Nanobody against an L,D-transpeptidase domain from Aquisalinus: what the surface asks of a binder

One glutamate stands out on this target: it sits two positions before a cysteine in a loop, and four different residues of the starting nanobody reach it. Around it lies a mixed surface, with a proline and an alanine offering a greasy patch, several acidic residues offering negative charge, and a cluster of arginines offering the opposite. A binder here has to satisfy all three.

The target is the L,D-transpeptidase catalytic domain-containing protein from Aquisalinus, and the sequence shown may be only one domain of it. Enzymes of this family use a catalytic cysteine to cross-link bacterial cell walls. Structures and binding outcomes on this page are all computed; none has been measured.

Target sequence: MQLKVTARKSEPRGVISVRDRHFDCALGPAGIVRRKSEGDGGTPLATMPLLQVYFRPDHVDRPQTRLTTVPLLPNMGWCDDPASPAYNRLVHLPFGGSHERMWRDDHAYDICVVLGWNYDKPRAGDGSAIFFHLAREDYSPTEGCIAVSMDDMLAILKQCGTGSEMHTLYAD

Starting nanobody sequence: EVQLQASGGGLVQAGGSLRLSCAASRSNFSRYTMGWYRQAPGKQRELVASIYPKGVTYYPDSVKGRFAISRDNAENTVYLQMNSLKPEDTAVYYCNTRYREGPLFWGQGTQVTVSS

This is the structural model for those sequences.
Amino acid sequence: MQLKVTARKSEPRGVISVRDRHFDCALGPAGIVRRKSEGDGGTPLATMPLLQVYFRPDHVDRPQTRLTTVPLLPNMGWCDDPASPAYNRLVHLPFGGSHERMWRDDHAYDICVVLGWNYDKPRAGDGSAIFFHLAREDYSPTEGCIAVSMDDMLAILKQCGTGSEMHTLYAD
Amino acid sequence: EVQLQASGGGLVQAGGSLRLSCAASRSNFSRYTMGWYRQAPGKQRELVASIYPKGVTYYPDSVKGRFAISRDNAENTVYLQMNSLKPEDTAVYYCNTRYREGPLFWGQGTQVTVSS
């Protein structure tokens, strides 16, 4: 299954198309960018596999999907330190390098899908922690991730399994 | 823990300008996203500007072209230049910070009042 993510140049809002359905999404403030780097506020222009799905078992039931699902734990983080051998990987806290905490005080990572940007063989500084997760209510820009509502996430994940990919491209 | 000190609010006539500033007590300031939100009485806080670590900016349509956010990483300070002010820009303005997709941390607000 291919999920198309389209947005006009520099637009932090886009549309995810899955078969004949369309879902509004939030993107990074720079919109879709050709040359992603750490901290640039861009969503990568790429075809990225959907990998494992993390979820908050205290907030939501395990999502209905053929993708691998993994319950989040309070000690899970994601390393964004380009100098670390764990760059762009799940880590366990406490962790000495720079990282995000995956167990958040808000609901953004109640469902969090890892996208395969800079993942198999990470290049330092080319970007990390590119996720497909839940949007803020106002759909304000992400830091480079792709975000949708909870209802839309559940509808999209029902269509996903091994080999599903997210394809970002510019709208005409 | 971070401390944010916003200043520069006040009363201004419609069509006028104001410059807000927000000083941060935070190491690695240049790695953080900085933002300005505002809240008018009886309304939710709304984003009015963000500036990202590598200088990308974002503005909603309501202020685009009139407001400009900037940062001085040497002084750990973020600014909001507000031009062509309208009575509907009257609100308490708050600066904030976040690391990547992490939680927003807020400073004290500063009142901006635009008279007709």

Residues are numbered sequentially along each chain, not by an antibody scheme. The glutamate is the target's Glu143. In the starting model, binder Thr33 (CDR1) hydrogen-bonds to it, Tyr52 (CDR2) packs against it, and Arg98 and Glu101 (CDR3) also contact it. Elsewhere, Lys54 reaches the target's Ser37 to Asp40 stretch, Tyr99 bonds to Asp80 and Ser98, and Arg100 forms salt bridges with Glu38, Asp80 and Glu100.

The first mutant is Val56His, in CDR2. In the starting design, the valine packs on the target's Pro29 and Ala30. The replacement is predicted to bind worse, so the starting design remains the current lead. The model gives no reliable placement for the histidine, so its contacts cannot be read. A likely reason is that a polar ring suits this greasy patch less well than valine does.

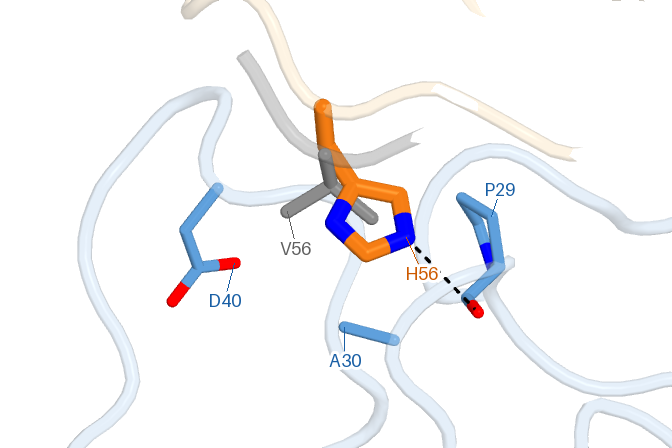
Val56His, with the old side chain in gray, the new one in orange and the target's Pro29, Ala30 and Asp40 in blue. Only one of the repeated predictions is pictured each time, with dashes for its possible hydrogen bonds; some don't hold up in repeat predictions, and the text doesn't count them.

The next mutant is Pro53Leu, also in CDR2, where the proline makes only slight contact with the target's Gly39 and Glu143. The model sees about the same binding as before, and the current lead is unchanged. Leucine touches the same two residues just as lightly, while binder Arg100 loses its salt bridge with the target's Glu100. Trading one nonpolar residue for another at the margin of the interface probably changes little.

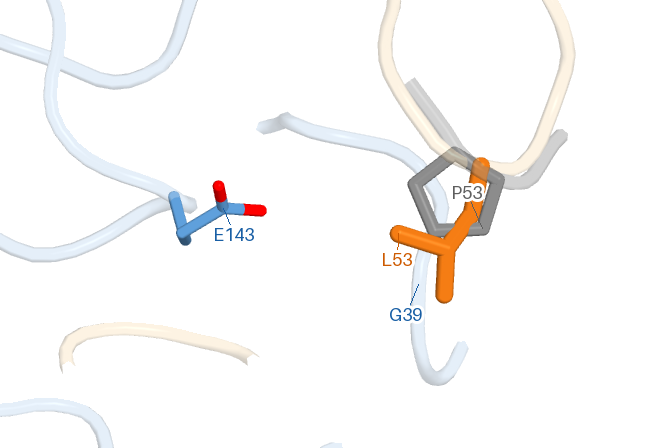
Pro53Leu beside the target's Gly39 and Glu143.

Val56Ala returns to the valine that packs on the target's Pro29 and Ala30. This mutant is less likely to bind than the current lead, by the model, and is not carried forward. Alanine no longer packs on either residue and only grazes Asp40, although the backbone of binder Lys54 gains a hydrogen bond with the backbone of Gly39. The side chain is probably too small to fill the space valine occupied.

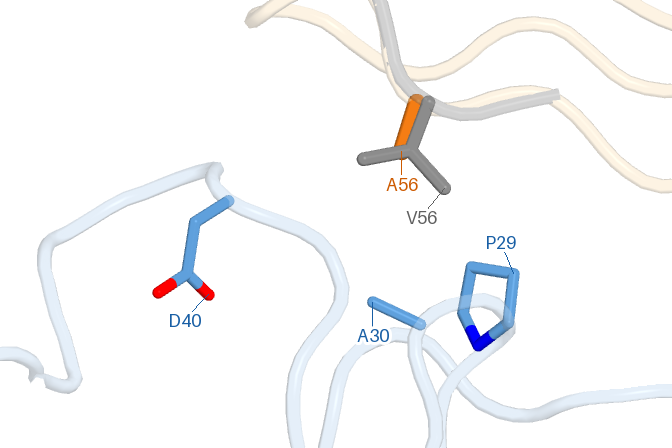
Val56Ala with the target's Pro29, Ala30 and Asp40.

Val56Ile keeps the position and its partners in view: valine against the target's Pro29 and Ala30. The replacement is computed to be favorable, and Val56Ile becomes the current lead. Isoleucine packs on the same two residues, with no new contact listed. The inference that fits all three replacements here is that the patch rewards a nonpolar side chain with enough bulk to cover it.

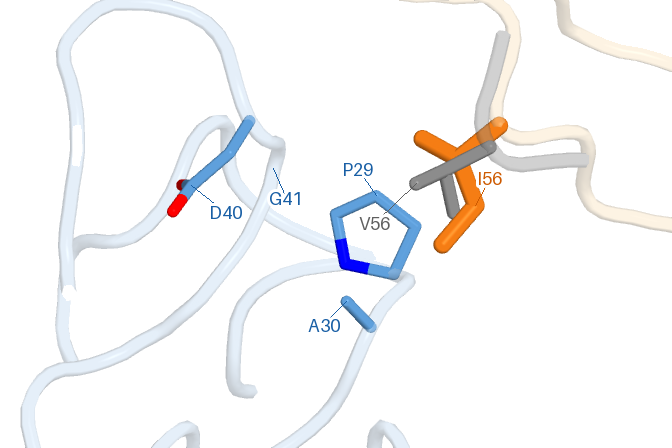
Val56Ile with the target's Pro29, Ala30, Asp40 and Gly41.

Arg98Ile moves to CDR3. In the current lead, the arginine forms a salt bridge with the target's Glu143 but also sits near Arg136, a like charge. The predicted effect is negative, and the lead stays as it was. The whole pose shifts: the backbone of residue 98 now bonds to the target's Arg104, binder Tyr52 gains a bond to the backbone of Thr142, and Arg100 gives up its packing on Asp80 and its bond to the backbone of Ser128. Isoleucine cannot pair with Glu143, which may be part of the cost, though the shift makes any single cause uncertain.

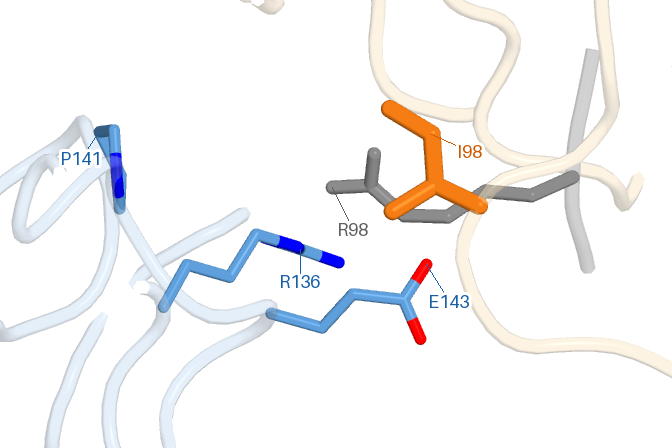
Arg98Ile with the target's Arg136, Pro141 and Glu143.

Glu101Arg reverses the charge at the next-but-two position in CDR3. The glutamate packs on the target's Tyr109, Thr142 and Glu143, its side chain bonds to the backbone of Glu143, and its own backbone bonds to Arg104. The mutant is predicted to bind worse than the current lead and is dropped. Arginine does gain a salt bridge with the target's Glu100 and a bond to the backbone of Ala129, and the backbone bond to Arg104 survives. However, binder Tyr99 loses its contacts with Asp80. A long side chain may disturb its neighbors here by more than its new charge pair repays.

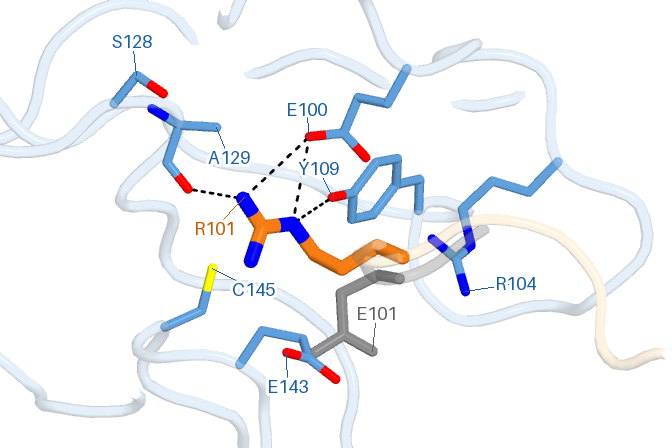
Glu101Arg among the target's Glu100, Arg104, Tyr109, Ser128, Ala129, Glu143 and Cys145.

Glu101His replaces the same glutamate, with the same packing and the same bonds to the target's Glu143 and Arg104 at stake. By the model this mutant is much less likely to bind, and the current lead stands. Histidine hydrogen-bonds to the target's Glu100 and Tyr109 and packs on both, as well as on Glu143 and Cys145, and the backbone bond to Arg104 remains. Binder Tyr99 again loses packing on Asp80. Extra contacts clearly do not guarantee a better prediction; a bulky ring may simply fit this spot poorly.

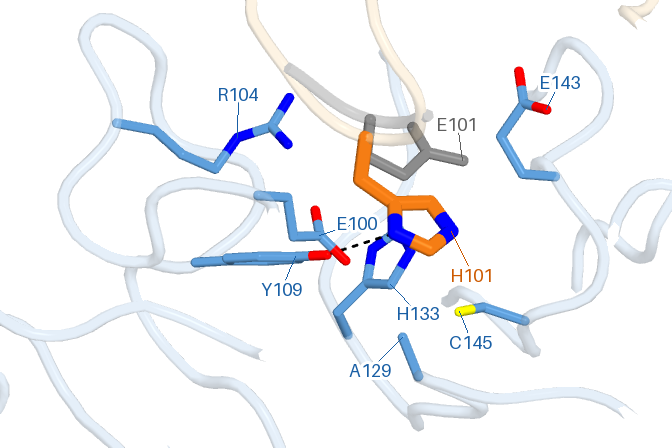
Glu101His among the target's Glu100, Arg104, Tyr109, Ala129, His133, Glu143 and Cys145.

Tyr58Arg is at the far end of CDR2, where the tyrosine packs on two target prolines, Pro12 and Pro141. The replacement is computed to be strongly unfavorable, so the lead does not change. The arginine has no placement that can be trusted, which leaves its new contacts unknown. Losing an aromatic ring that lies against prolines is the likeliest reason.

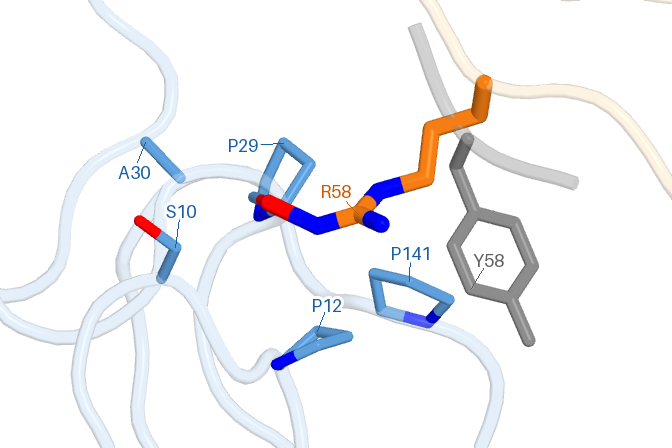
Tyr58Arg with the target's Ser10, Pro12, Pro29, Ala30 and Pro141.

Tyr99Leu is in CDR3. The tyrosine hydrogen-bonds to the target's Asp80 and Ser98 and packs on Asp80. The mutant is predicted to bind much worse, and the current lead is kept. Leucine turns up against Glu143 instead, and the pose shifts with it: binder Arg98 loses its salt bridge with Glu143, and Arg100 loses the one with Glu38. Leucine has no polar group with which to replace the tyrosine's hydrogen bonds, a probable source of the loss.

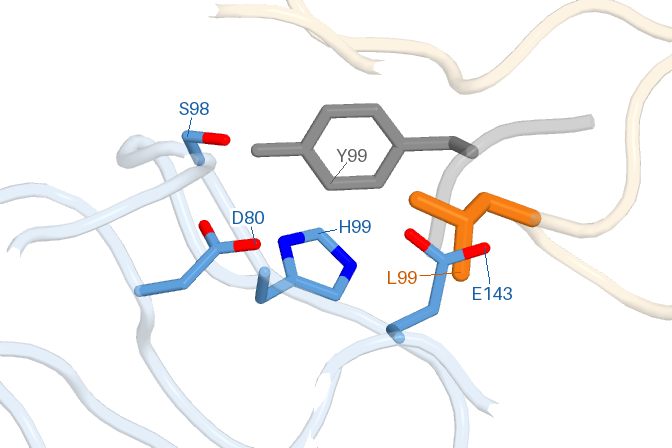
Tyr99Leu with the target's Asp80, Ser98, His99 and Glu143.

Gly102Tyr adds a side chain where CDR3 has none. The glycine only brushes the target's Glu100 and Arg104. The predicted effect is negative, and the lead is unchanged. This happens despite much new contact: tyrosine packs on the target's Glu100, Arg101 and Arg104 and bonds to the backbone of Arg101 and Met102. Binder Glu101 loses its packing on Tyr109. One possible reason is that a neutral ring brings no charge to pair with the arginines around it.

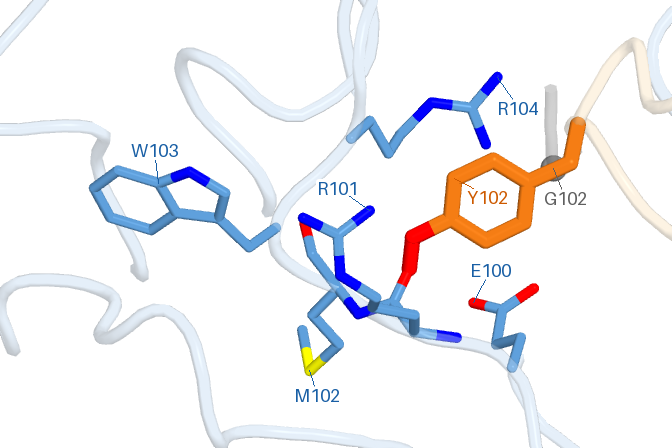
Gly102Tyr with the target's Glu100, Arg101, Met102, Trp103 and Arg104.

Lys54Ile is back in CDR2. The lysine hydrogen-bonds to the target's Ser37 and to the backbone of Glu38, and packs on Gly39 and Asp40. The model predicts far worse binding for this mutant, which is not kept. Isoleucine has no dependable position in the model. It cannot make the lysine's hydrogen bonds, and it brings no positive charge to a stretch that includes Glu38 and Asp40, so a loss is unsurprising.

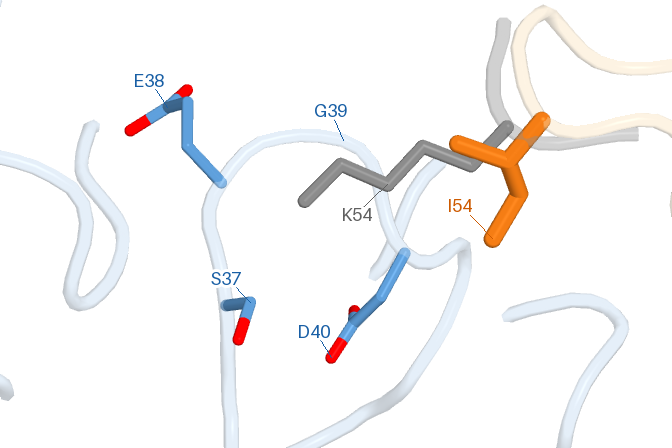
Lys54Ile with the target's Ser37, Glu38, Gly39 and Asp40.

Gly102Glu tests the CDR3 glycine again, still with only light contact to the target's Glu100 and Arg104. This mutant is more likely to bind, by the model, and Val56Ile/Gly102Glu becomes the current lead. The glutamate forms a salt bridge with the target's Arg101, packs on Arg104 and bonds to the backbone of Asp105, although it also sits near that aspartate's like charge. Binder Arg98 loses its salt bridge with Glu143. Negative charge beside two arginines is the plausible gain, and it is something the tyrosine could not offer.

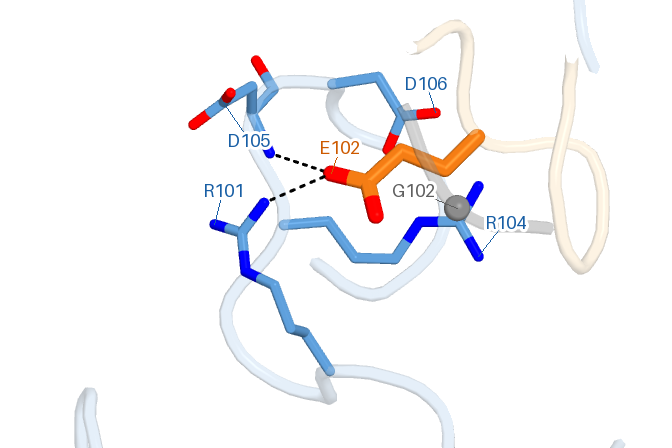
Gly102Glu with the target's Arg101, Arg104, Asp105 and Asp106.

Tyr99Ile revisits the tyrosine that bonds to the target's Asp80 and Ser98. It is predicted to bind much worse than the current lead, which therefore stays. The isoleucine finds no steady contact with the target, and binder Glu101 loses its packing on Thr142 and Glu143. As with leucine, an aliphatic side chain cannot supply the missing hydrogen bonds.

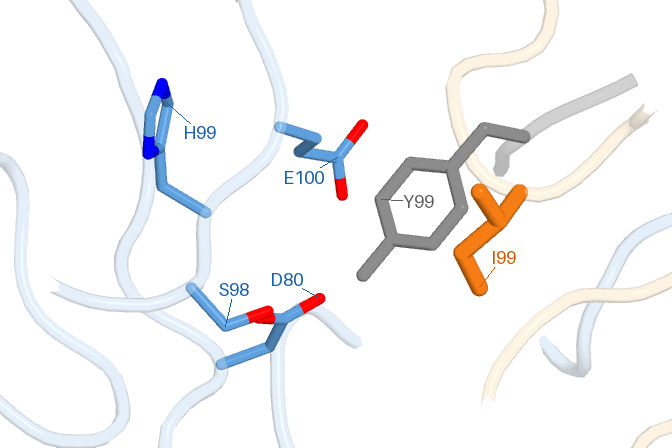
Tyr99Ile with the target's Asp80, Ser98, His99 and Glu100.

Glu101Gly removes the side chain at this CDR3 position altogether. In the current lead, the glutamate packs on the target's Thr142 and Glu143, while its backbone bonds to Arg104 and Arg136. The replacement is computed to be favorable, and Val56Ile/Glu101Gly/Gly102Glu is the new current lead. Both backbone bonds persist; the packing is gone. The contacts alone do not explain a gain, but together with the arginine and histidine results they suggest a tight spot where the backbone does the useful work.

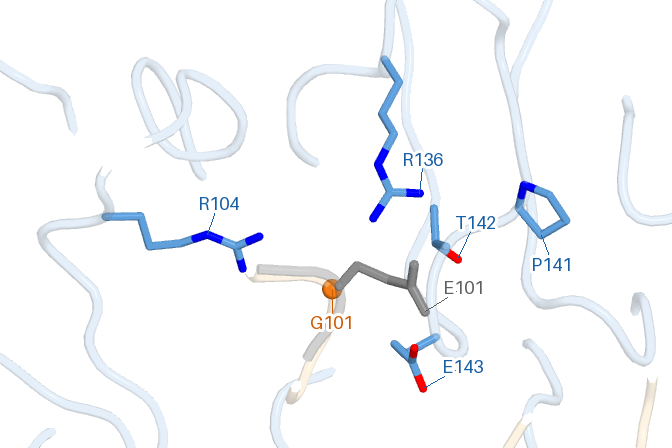
Glu101Gly with the target's Arg104, Arg136, Pro141, Thr142 and Glu143.

Tyr52Trp enlarges an aromatic residue in CDR2 that packs on the target's Pro29 and Glu143. The mutant is predicted to bind worse, leaving the lead as it is. Tryptophan still packs on both residues, adds Pro141 and gains a hydrogen bond to Glu143. The listed contacts therefore do not account for the result; the larger ring system may fit less comfortably.

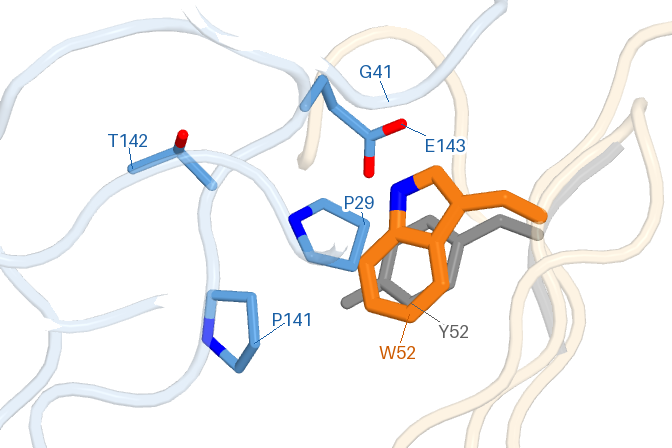
Tyr52Trp with the target's Pro29, Gly41, Pro141, Thr142 and Glu143.

Arg98Ile is tried again, now in the changed CDR3. Here the arginine has no salt bridge with Glu143, only the nearby like charge of the target's Arg136. The predicted effect is negative and large, and the current lead holds. Isoleucine makes slight contact with Glu143, while binder Tyr52, Lys54 and Tyr99 all pick up contacts. Losing a salt bridge cannot be the reason this time, and the contacts offer no other.

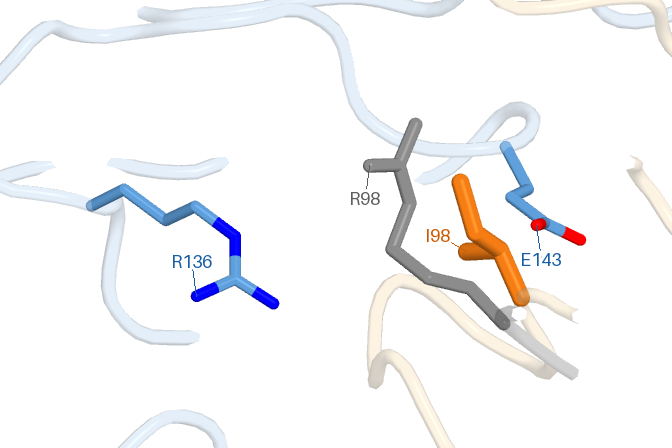
Arg98Ile with the target's Arg136 and Glu143.

Tyr58Val takes up the CDR2 tyrosine once more, which in the current lead packs on the target's Ser140 and Pro141. By the model, this mutant is far less likely to bind, and it is not adopted. Valine packs on Pro29 instead, and binder Glu102 loses its bond to the backbone of Asp105. A small aliphatic side chain probably cannot replace the broad aromatic face that tyrosine lays on this surface.

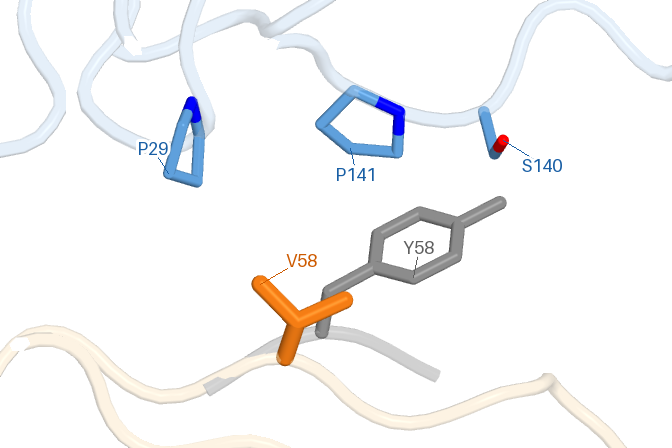
Tyr58Val with the target's Pro29, Ser140 and Pro141.

The overall best is Val56Ile/Glu101Gly/Gly102Glu, predicted to bind far better than the starting design, with a confidently modelled interface. Glu102 still packs on the target's Arg104 and bonds to the backbone of Asp105, but its salt bridge with Arg101 is no longer listed.

Best design sequence: EVQLQASGGGLVQAGGSLRLSCAASRSNFSRYTMGWYRQAPGKQRELVASIYPKGITYYPDSVKGRFAISRDNAENTVYLQMNSLKPEDTAVYYCNTRYRGEPLFWGQGTQVTVSS

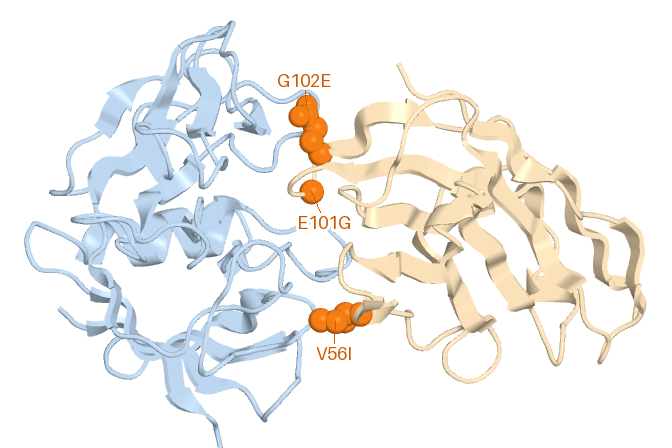
The whole complex, with the target in pale blue, the binder in pale orange and the side chains that differ from the start as orange spheres.

What this target wants, as far as the predictions go, is a binder that matches each part of a mixed surface. In CDR2, they favor a nonpolar, branched side chain at position 56, with isoleucine ahead of valine over the target's Pro29 and Ala30, and alanine and histidine both behind. They favor tyrosine at 58, where arginine and valine both cost a great deal, and at 52, where tryptophan is worse despite more contacts. Lysine at 54 suits the Ser37 to Asp40 stretch, and isoleucine does not. Position 53 seems tolerant, on the evidence of one leucine.

In CDR3, the predictions favor tyrosine at 99, able to hydrogen-bond to Asp80 and Ser98; leucine and isoleucine are both poor there. Arginine at 98 is preferred to isoleucine in both backgrounds, for reasons the contacts leave open. Arg100, with its salt bridges to Glu38 and Asp80, looks important but was never varied, and the same caution applies to Thr33 and its bond to Glu143. At 101, glycine is favored and large side chains are best avoided, though glycine was tried only after Glu102 was in place. At 102, a negative charge near the target's arginines is favored over a bulky neutral ring. Above all, a longer list of contacts is a poor guide by itself: several replacements gained contacts and were still predicted to bind worse.